The binder covers a face of a YbjN domain-containing protein from Aurantiacibacter marinus. This surface is made mostly of strands, with helices and loops at its borders, and it mixes aromatic and aliphatic side chains with polar ones. The binder is a 79-residue minibinder. None of these designs has been made or assayed, so all structures and effects on binding are predictions.

Target sequence: MGMLALAAPFAANTAFAQTRSPDTIDPAEMLSALDAGSVDAALAVVTVNAVAQMDEAGNQFMTATVGNGLTFEIHFASCEQELSQACKAMYLIARWDAVSPDAQEQMEALANNFQMERPIVSTGFLPDGKPYLLRFVIADYGIQQGNVLSEFSNFIQNATDFHNLIGTEVPLNAAE

Starting binder: MFNYTPKNFVAIVIISIKEKSLEEVKEEIEEIGSKSDNELLKEIAKKFLDIIEKEASNDPKSVKEYLEYIALRILYLLQ

Predicted starting complex, target first:
């Protein structure tokens, strides 16, 4: 399907690598649950691309790309419906290429210091040596759209800062 | 092998639940727990293993979902 709409009806919109205005959401709107449908409006404000995907078990998650090229995933948890629908929590994950064994000790020190300075995120290393950044968001009794936007914005800033910190010492996250 | 803190260990379990089979997650918890000298980490690992053992008659997806629920709450308390 060649989308002439990608090229024609919005010359400014064909710069679709841009974010949507914050004015497109009502920050006071209460979301009763989290899933790909409920978070996509806030995600569109802070990312240039977000795609819903399915894992092998049929659970939905999202992969999002920030304007600076950084990618992260959104996963849903504590769900009232199958396939990651009507969930009471979500968590955000970014991953980078594995550190070399030679860089391991230095990178442990960097990650420990980062977590001490940024306690709202969890960071460290997976067993295969890949650094990660993770943020858990609870919405047991709902969450306002403005708070969802803030959670995404804060995560993106922390992930960008972590990316820059490790970029001089380890292979960078290749947006996959 | 990295020296995992309790917070990092719990995050590893959460991520592994999405990527690995329940048996692989269990083996990872056992390995990290047995090699650690951190008492809180070892206590958390024991709690995770107790959950997996007590729920062993349930299907693996249900066990992973309950483990995920508990792990996310522990991560929240560790922040």
């Amino acid at each position: 399907m060649g989308m002439l709409a990608l090229a024609a009806p919005f010359a400014a919109n064909t710069a679709f690598a841009q974010t949507r205005s914050p004015d497109t959401i009502d920050p006071a709107e209460m979301l009763s649950a989290l899933d790909a449908g409920s978070v996509d409006a806030a995600l569109a404000v802070v990312t240039v691309n977000a795609v819903a995907q399915m894992d092998e078990a049929g659970n939905q998650f999202m992969t999002a790309t920030v304007g600076n090229g950084l990618t992260f995933e959104i996963h849903f948890a504590s769900c009232e419906q199958e396939l990651s629908q009507a969930c009471k929590a979500m968590y955000l994950i970014a991953r980078w290429d594995a550190v070399s064994p030679d860089a391991q000790e230095q990178m442990e020190a960097l990650a420990n210091n980062f977590q001490m300075e940024r306690p709202i995120v969890s960071t460290g290393f997976l067993p295969d040596g890949k650094p990660y950044l993770l943020r858990f968001v609870i919405a047991d009794y709902g969450i306002q759209q403005g708070n969802v936007l803030s959670e995404f914005s804060n995560f993106i800033q922390n992930a960008t800062d972590f990316h820059n910190l490790i970029g001089t010492e380890v292979p960078l996250n290749a947006a996959e | 092998m990295f020296n995992y803190t309790p917070k990092n260990f719990v995050a590893i379990v959460i991520i592994s639940i999405k990527e690995k089979s329940l048996e692989e997650v269990k083996e990872e918890i056992e390995e990290i727990g047995s090699k650690s000298d951190n008492e809180l980490l070892k206590e958390i690992a024991k709690k995770f293993l107790d959950i997996i053992e007590k729920e062993a008659s349930n299907d693996p997806k249900s066990v992973k979902e309950y483990l995920e629920y508990i792990a996310l709450r522990i991560l929240y308390l560790l922040q």

Each mutant is built on the reference, the best design so far, and compared with it. Target residues are marked as such, and all others belong to the binder.

Problem: What happens when the starting design takes N3→Q in the N-terminal loop, N8→T in helix 1 and E28→I in helix 2?

Solution: The mutant is predicted to impair binding. T8 trades the hydrogen bond from N8 to target Y132 for one to the backbone of target T123, and still packs against the tyrosine. Positions 3 and 28 lose their faint contacts, while F2 slips off target Q104, F125 and G129. The loosened loop may outweigh the new bond.

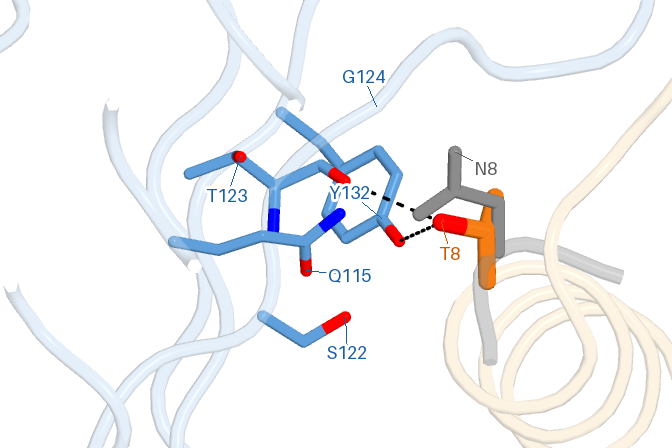
N8→T near target T123 and Y132, with the old side chain gray, the new one orange and target residues blue. Only one of the repeated predictions is pictured each time, with dashes for its possible hydrogen bonds; the description keeps to bonds found in a majority of the models.

Problem: What about F2→R in the loop, with K61→Q and L72→F in helix 4?

Solution: Predicted binding is essentially unchanged, so the reference stays. R2 only grazes target Q104 and E108, where F2 filled a wider patch, and Q61 is as peripheral as K61. F72 keeps leucine's contacts with target Y91 and F136 and adds A77, A89 and M90. A loss in the loop and a gain on the strands may cancel.

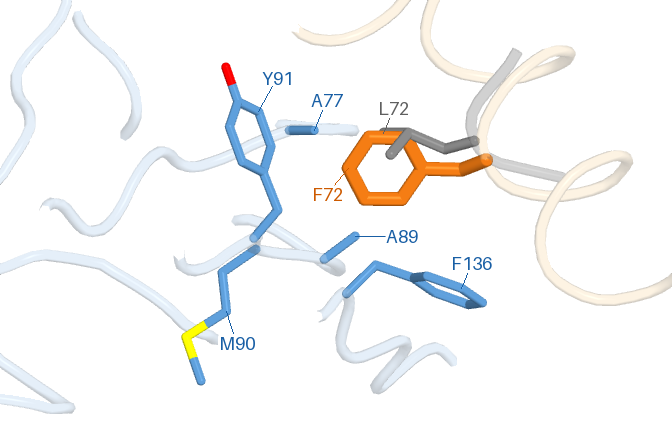
L72→F with target A77, A89, M90, Y91 and F136.

Problem: How does the pair N8→S and L72→I fare?

Solution: It is predicted to impair binding. The short serine gives up the hydrogen bond to target Y132. Isoleucine, branched close to its backbone, keeps target F136 and meets I138 but leaves Y91. Either loss could be responsible.

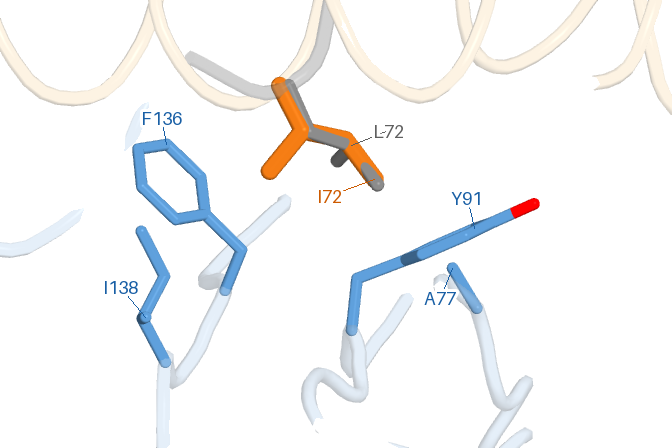
L72→I with target Y91, F136 and I138.

Problem: What do N3→L and Y4→E do in the N-terminal loop?

Solution: Together they are predicted to impair binding. L3 brushes target F125 instead of E108. Y4 lay lightly against target F125, L126 and P127, a nonpolar stretch with little to offer a carboxylate, and E4 finds no lasting partner. F2 also loses target E108.

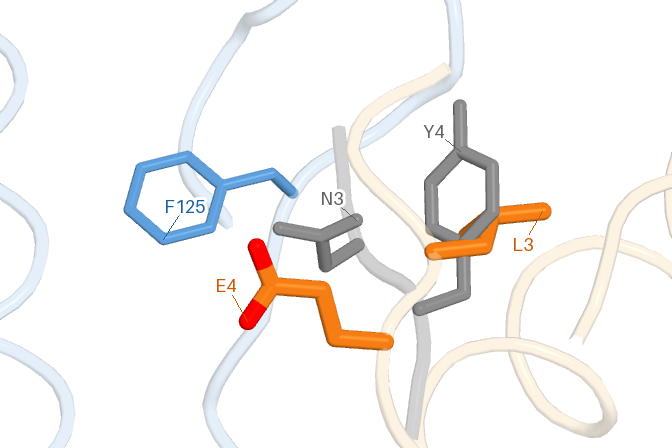
N3→L and Y4→E near target F125, with the old binder laid onto the new pose.

Problem: And Y4→R, combined with E19→D in helix 1?

Solution: Impaired binding is the prediction. Like glutamate, arginine at position 4 fails to settle on the target. D19 keeps its charge but loses the salt bridge to target R95, probably because it is one carbon shorter.

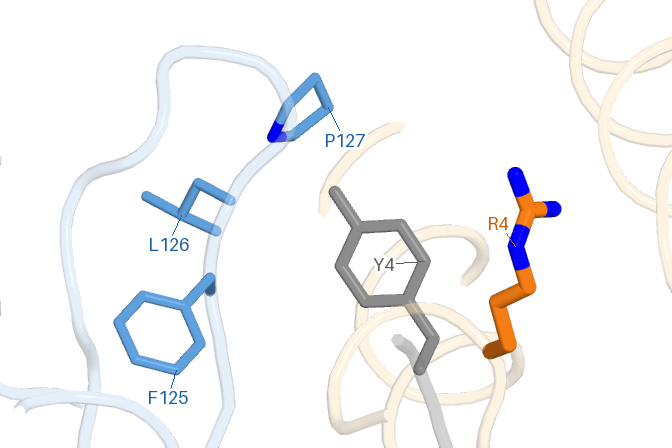
Y4→R beside target F125, L126 and P127.

Problem: What follows from K7→I and N8→Q in helix 1, with L75→F in helix 4?

Solution: This mutant is predicted to improve binding and becomes the reference. L75 hardly reached target S122 and L134, whereas the larger F75 rests against both and against F136. Q8 bonds to the backbone of target T123 in place of Y132, and Y4 gains a hydrogen bond to the backbone of target F125. I7 gives up lysine's contact with target S122, and R73 loses its salt bridge to target D140. Fuller packing at position 75 is a plausible cause, though no change is tested alone.

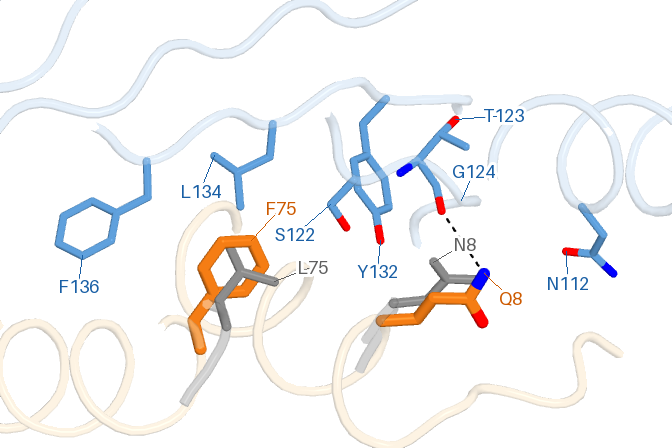
N8→Q and L75→F with target S122, T123, Y132, L134 and F136.

Problem: How does helix 4 respond to E68→Y, F75→Y and Y76→R?

Solution: The combination is predicted to impair binding. Y68 preserves the hydrogen bond and packing with target Y91. R76 keeps target F136 and I138 and adds a salt bridge to D140. However, Y75 loses target S122, and K18 leaves target H75. The added hydroxyl may fit poorly at position 75, and a new salt bridge evidently guarantees no predicted gain.

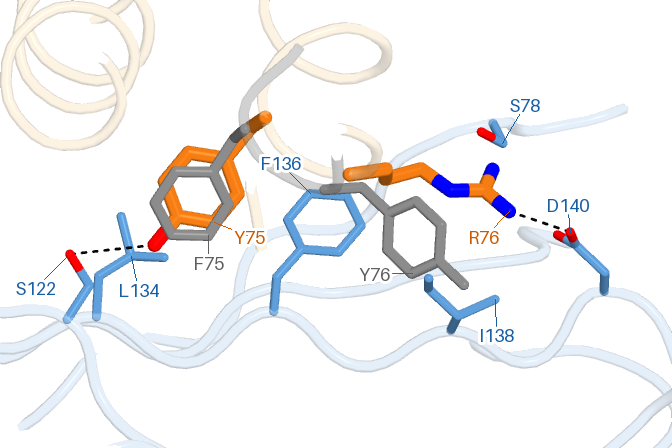
F75→Y and Y76→R with target S122, L134, F136, I138 and D140.

Problem: What does L72→Y do on its own?

Solution: This change is predicted to impair binding. Tyrosine keeps target F136 but loses Y91, and E68 loses its hold on target Y91 too. E19 also ends up near the like-charged target E73. Since phenylalanine was tolerated in an earlier combination, the hydroxyl may be more of a problem than the ring.

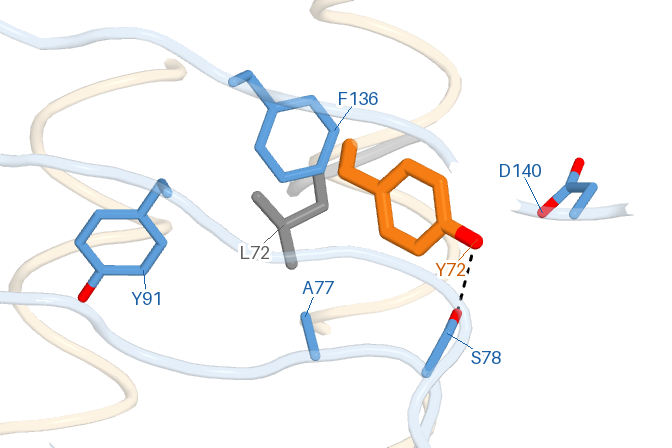
L72→Y with target A77, Y91 and F136.

Problem: What comes of I12→T and I15→L, a turn apart on helix 1?

Solution: They are predicted to impair binding severely. The more polar T12 leaves target P127. L15 keeps target I93 and Y132 but exchanges L126 for Y91 and L134. The binder shifts, and its N-terminal loop loses several contacts. These positions may help seat helix 1 against target L126 and P127.

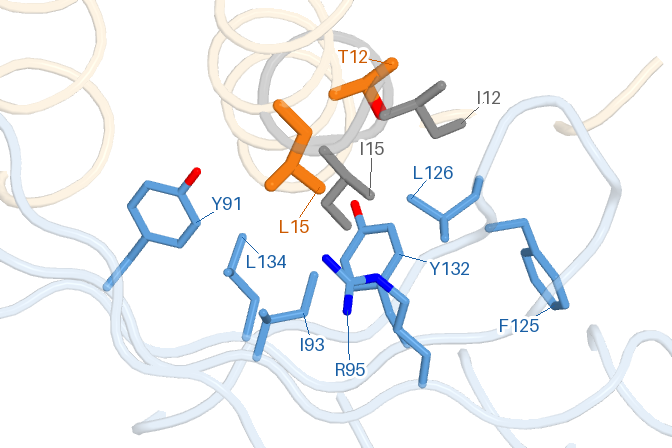
I12→T and I15→L with target Y91, I93, L126, Y132 and L134.

Problem: What is the effect of E28→M with L72→V?

Solution: The pair is predicted to impair binding. E28 lies against target P127 in the reference, but M28 makes no stable contact. The smaller V72 holds target F136 and loses Y91. New contacts from K18 and E68 apparently do not compensate.

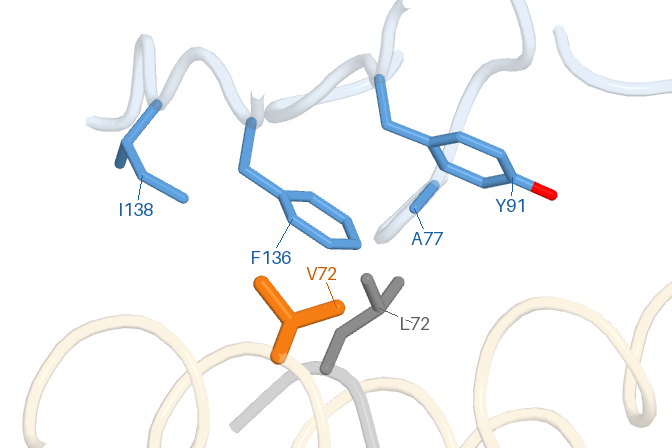
L72→V with target Y91 and F136.

Problem: What does A11→S do in helix 1?

Solution: It is predicted to improve binding, and the mutant becomes the reference. Serine keeps alanine's packing against target Y132 and adds a hydrogen bond to target S122. I14 also gains target L134, and Q79 bonds to the backbone of target I120. The hydroxyl seems small enough to fit while finding a polar partner.

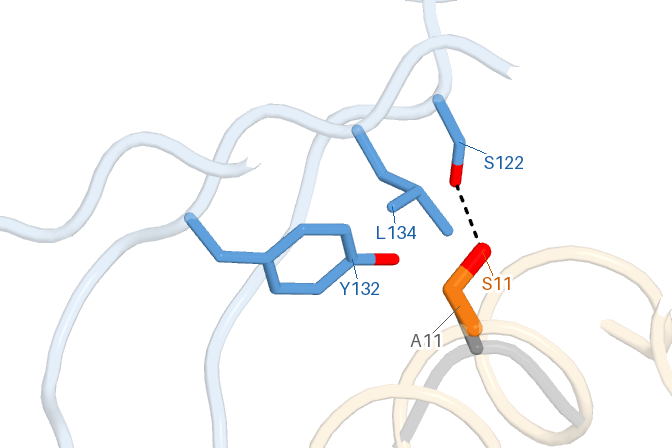
A11→S with target S122, Y132 and L134.

Problem: What if I7→V removes a single carbon from helix 1?

Solution: The change is predicted to impair binding. I7 only skims target Q115 and S122, and V7 skims just the latter. Q79 also loses its bond to target I120. Such marginal contacts explain little, although valine's weaker preference for helices could contribute.

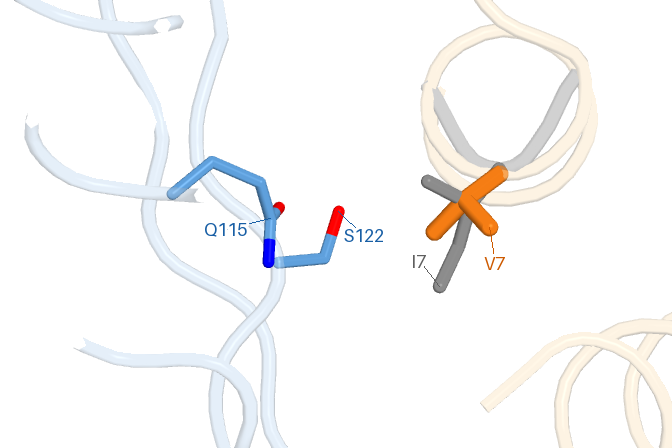
I7→V near target Q115 and S122.

Problem: How do E28→W, K61→I and L72→W fare together?

Solution: The prediction is sharply impaired binding. W28 still lies on target P127, but I61 cannot replace lysine's hydrogen bond to the backbone of target A57. W72 reaches target A89, F136 and I138 while abandoning Y91, and E68 loses its bond to that tyrosine. Tryptophan may be too bulky here, though the loss at position 61 could also matter.

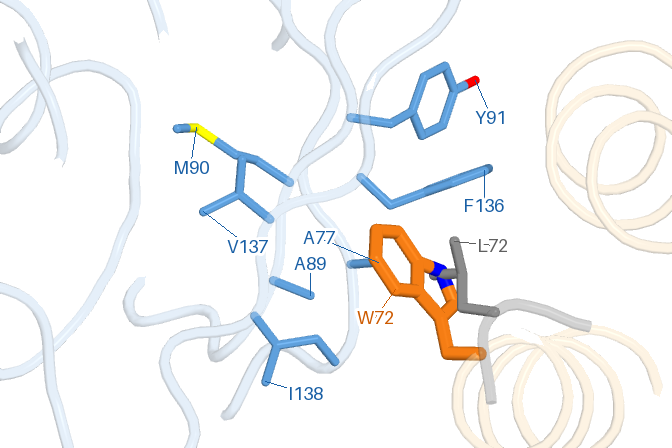
L72→W with target A89, Y91, F136 and I138.

Problem: What about F2→W, I15→V and F75→W?

Solution: This mutant is predicted to impair binding. Both tryptophans extend their contacts, W2 to target V99 and P127, and W75 to target R135. Meanwhile V15 retains only target L126, losing I93 and Y132, and its neighbors I12, I14 and K18 each lose packing. The wider rings may not repay a loosened helix 1.

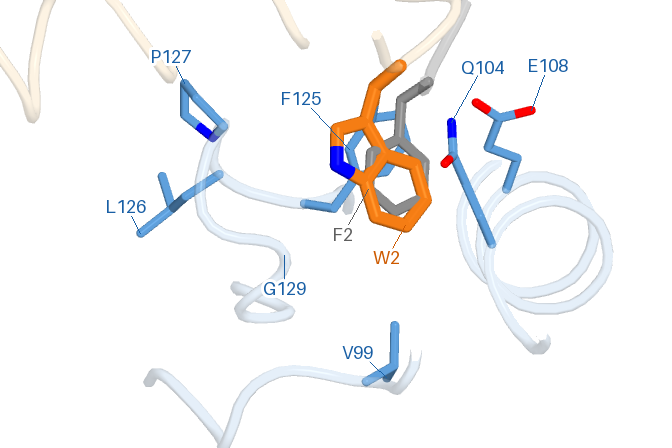
F2→W with target V99, Q104, E108, F125, P127 and G129.

Problem: What happens with I12→V and K18→L in helix 1?

Solution: The pair is predicted to improve binding and is carried into the reference. The partners stay the same: target L126 and P127 for V12, and target H75 and Y91 for L18. Contacts therefore do not explain the gain. Leucine may suit those rings without the cost of partly burying a charge, but its effect cannot be separated from valine's.

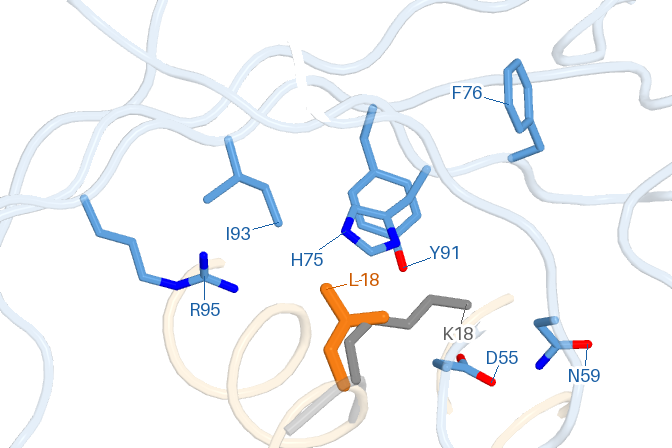
K18→L with target H75, Y91 and I93.

Problem: What results from I15→S and F75→H?

Solution: Together they are predicted to impair binding greatly. S15 bonds to target R95 but gives up packing on target I93, L126 and Y132. The binder's H75 bonds to target S122 and keeps L134, but loses F136. The new hydrogen bonds seem a poor exchange for the lost nonpolar packing.

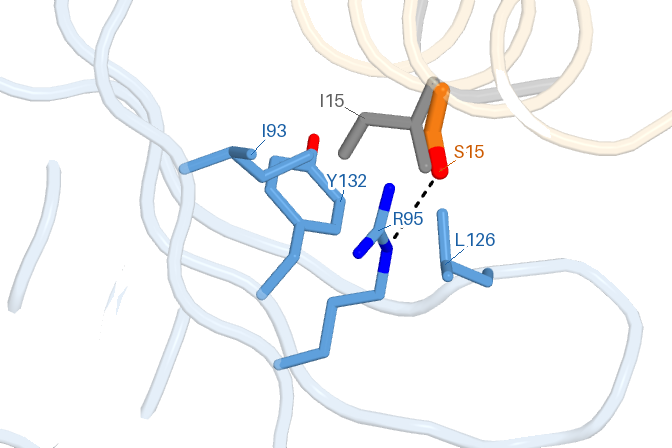
I15→S with target I93, R95, L126 and Y132.

Problem: What does L72→V do with no accompanying change?

Solution: Alone, it is predicted to impair binding. Valine touches target Y91 and F136 just as leucine does, and the only contact lost is between I14 and target L134. The shorter side chain may fill the space between the rings less snugly.

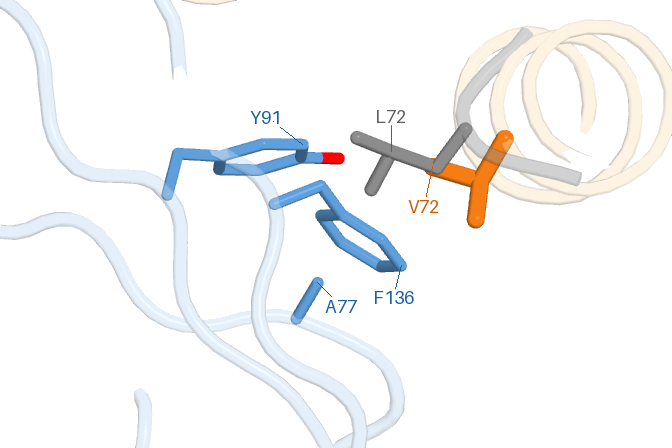
L72→V with target A77, Y91 and F136.

Problem: What if I7→K and Q8→N restore the starting residues, alongside L72→I?

Solution: This combination is predicted to impair binding. K7 packs on target Q115 and S122 and bonds to the backbone of target P119 and V121. But N8 loses glutamine's bonds to target N112 and T123, bonding to target Y132 through its own backbone instead. I72 keeps leucine's partners, while I14 and F75 both lose target L134. Those losses may outweigh the lysine's gains.

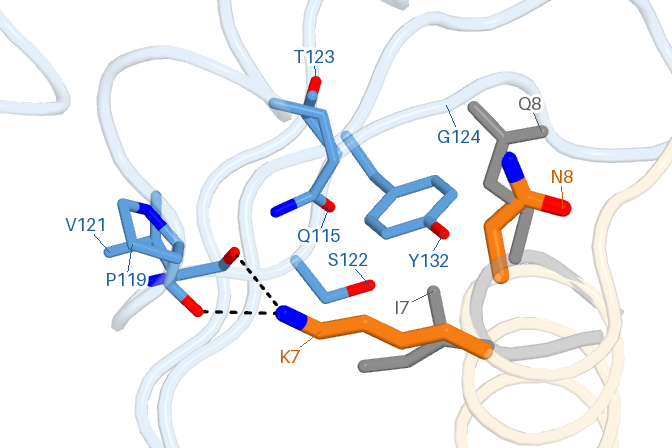
I7→K and Q8→N with target Q115, P119, V121, S122, T123 and Y132.

The best design carries K7→I, N8→Q, A11→S, I12→V, K18→L and L75→F. It is predicted to bind far better than the start, and its interface is modelled with confidence.

Final binder: MFNYTPIQFVSVVIISILEKSLEEVKEEIEEIGSKSDNELLKEIAKKFLDIIEKEASNDPKSVKEYLEYIALRIFYLLQ

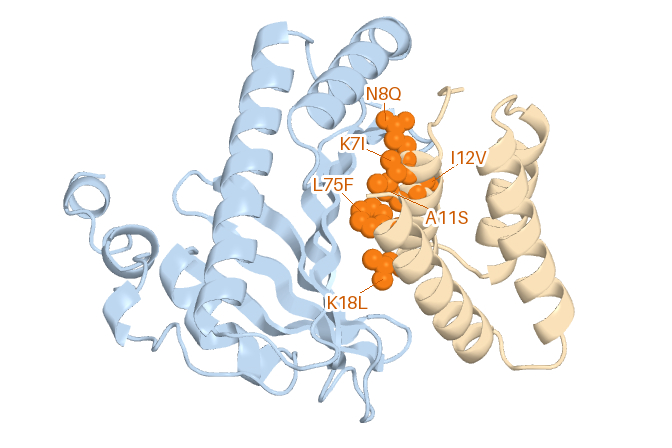
The final complex, with the target pale blue, the binder pale orange and side chains that differ from the start as orange spheres.

The predictions favor a binder that covers the target's strands with well-fitted nonpolar side chains. On helix 1, that means I15 against target I93, L126 and Y132, V12 against target L126 and P127, and L18 against target H75 and Y91. On helix 4, it means L72 between target Y91 and F136, F75 over target S122, L134 and F136, and Y76 on target F136 and I138. F2 covers the patch around target F125. Several of these preferences rest on combined changes.

Polar groups are favored where they reach a partner without costing packing: a small serine at 11 for target S122, glutamine at 8 for target N112 and T123, and glutamate at 19 for target R95. K61, E68 and R73 add bonds to target A57, Y91 and D140.

The clearest changes to avoid are valine or tyrosine in place of L72, and valine in place of I7. Combined mutants also caution against charges at position 4, replacing I15, polar residues at 12 or 75, and tryptophan at 72. Extra contacts alone do not reliably improve predicted binding, especially when existing packing is lost.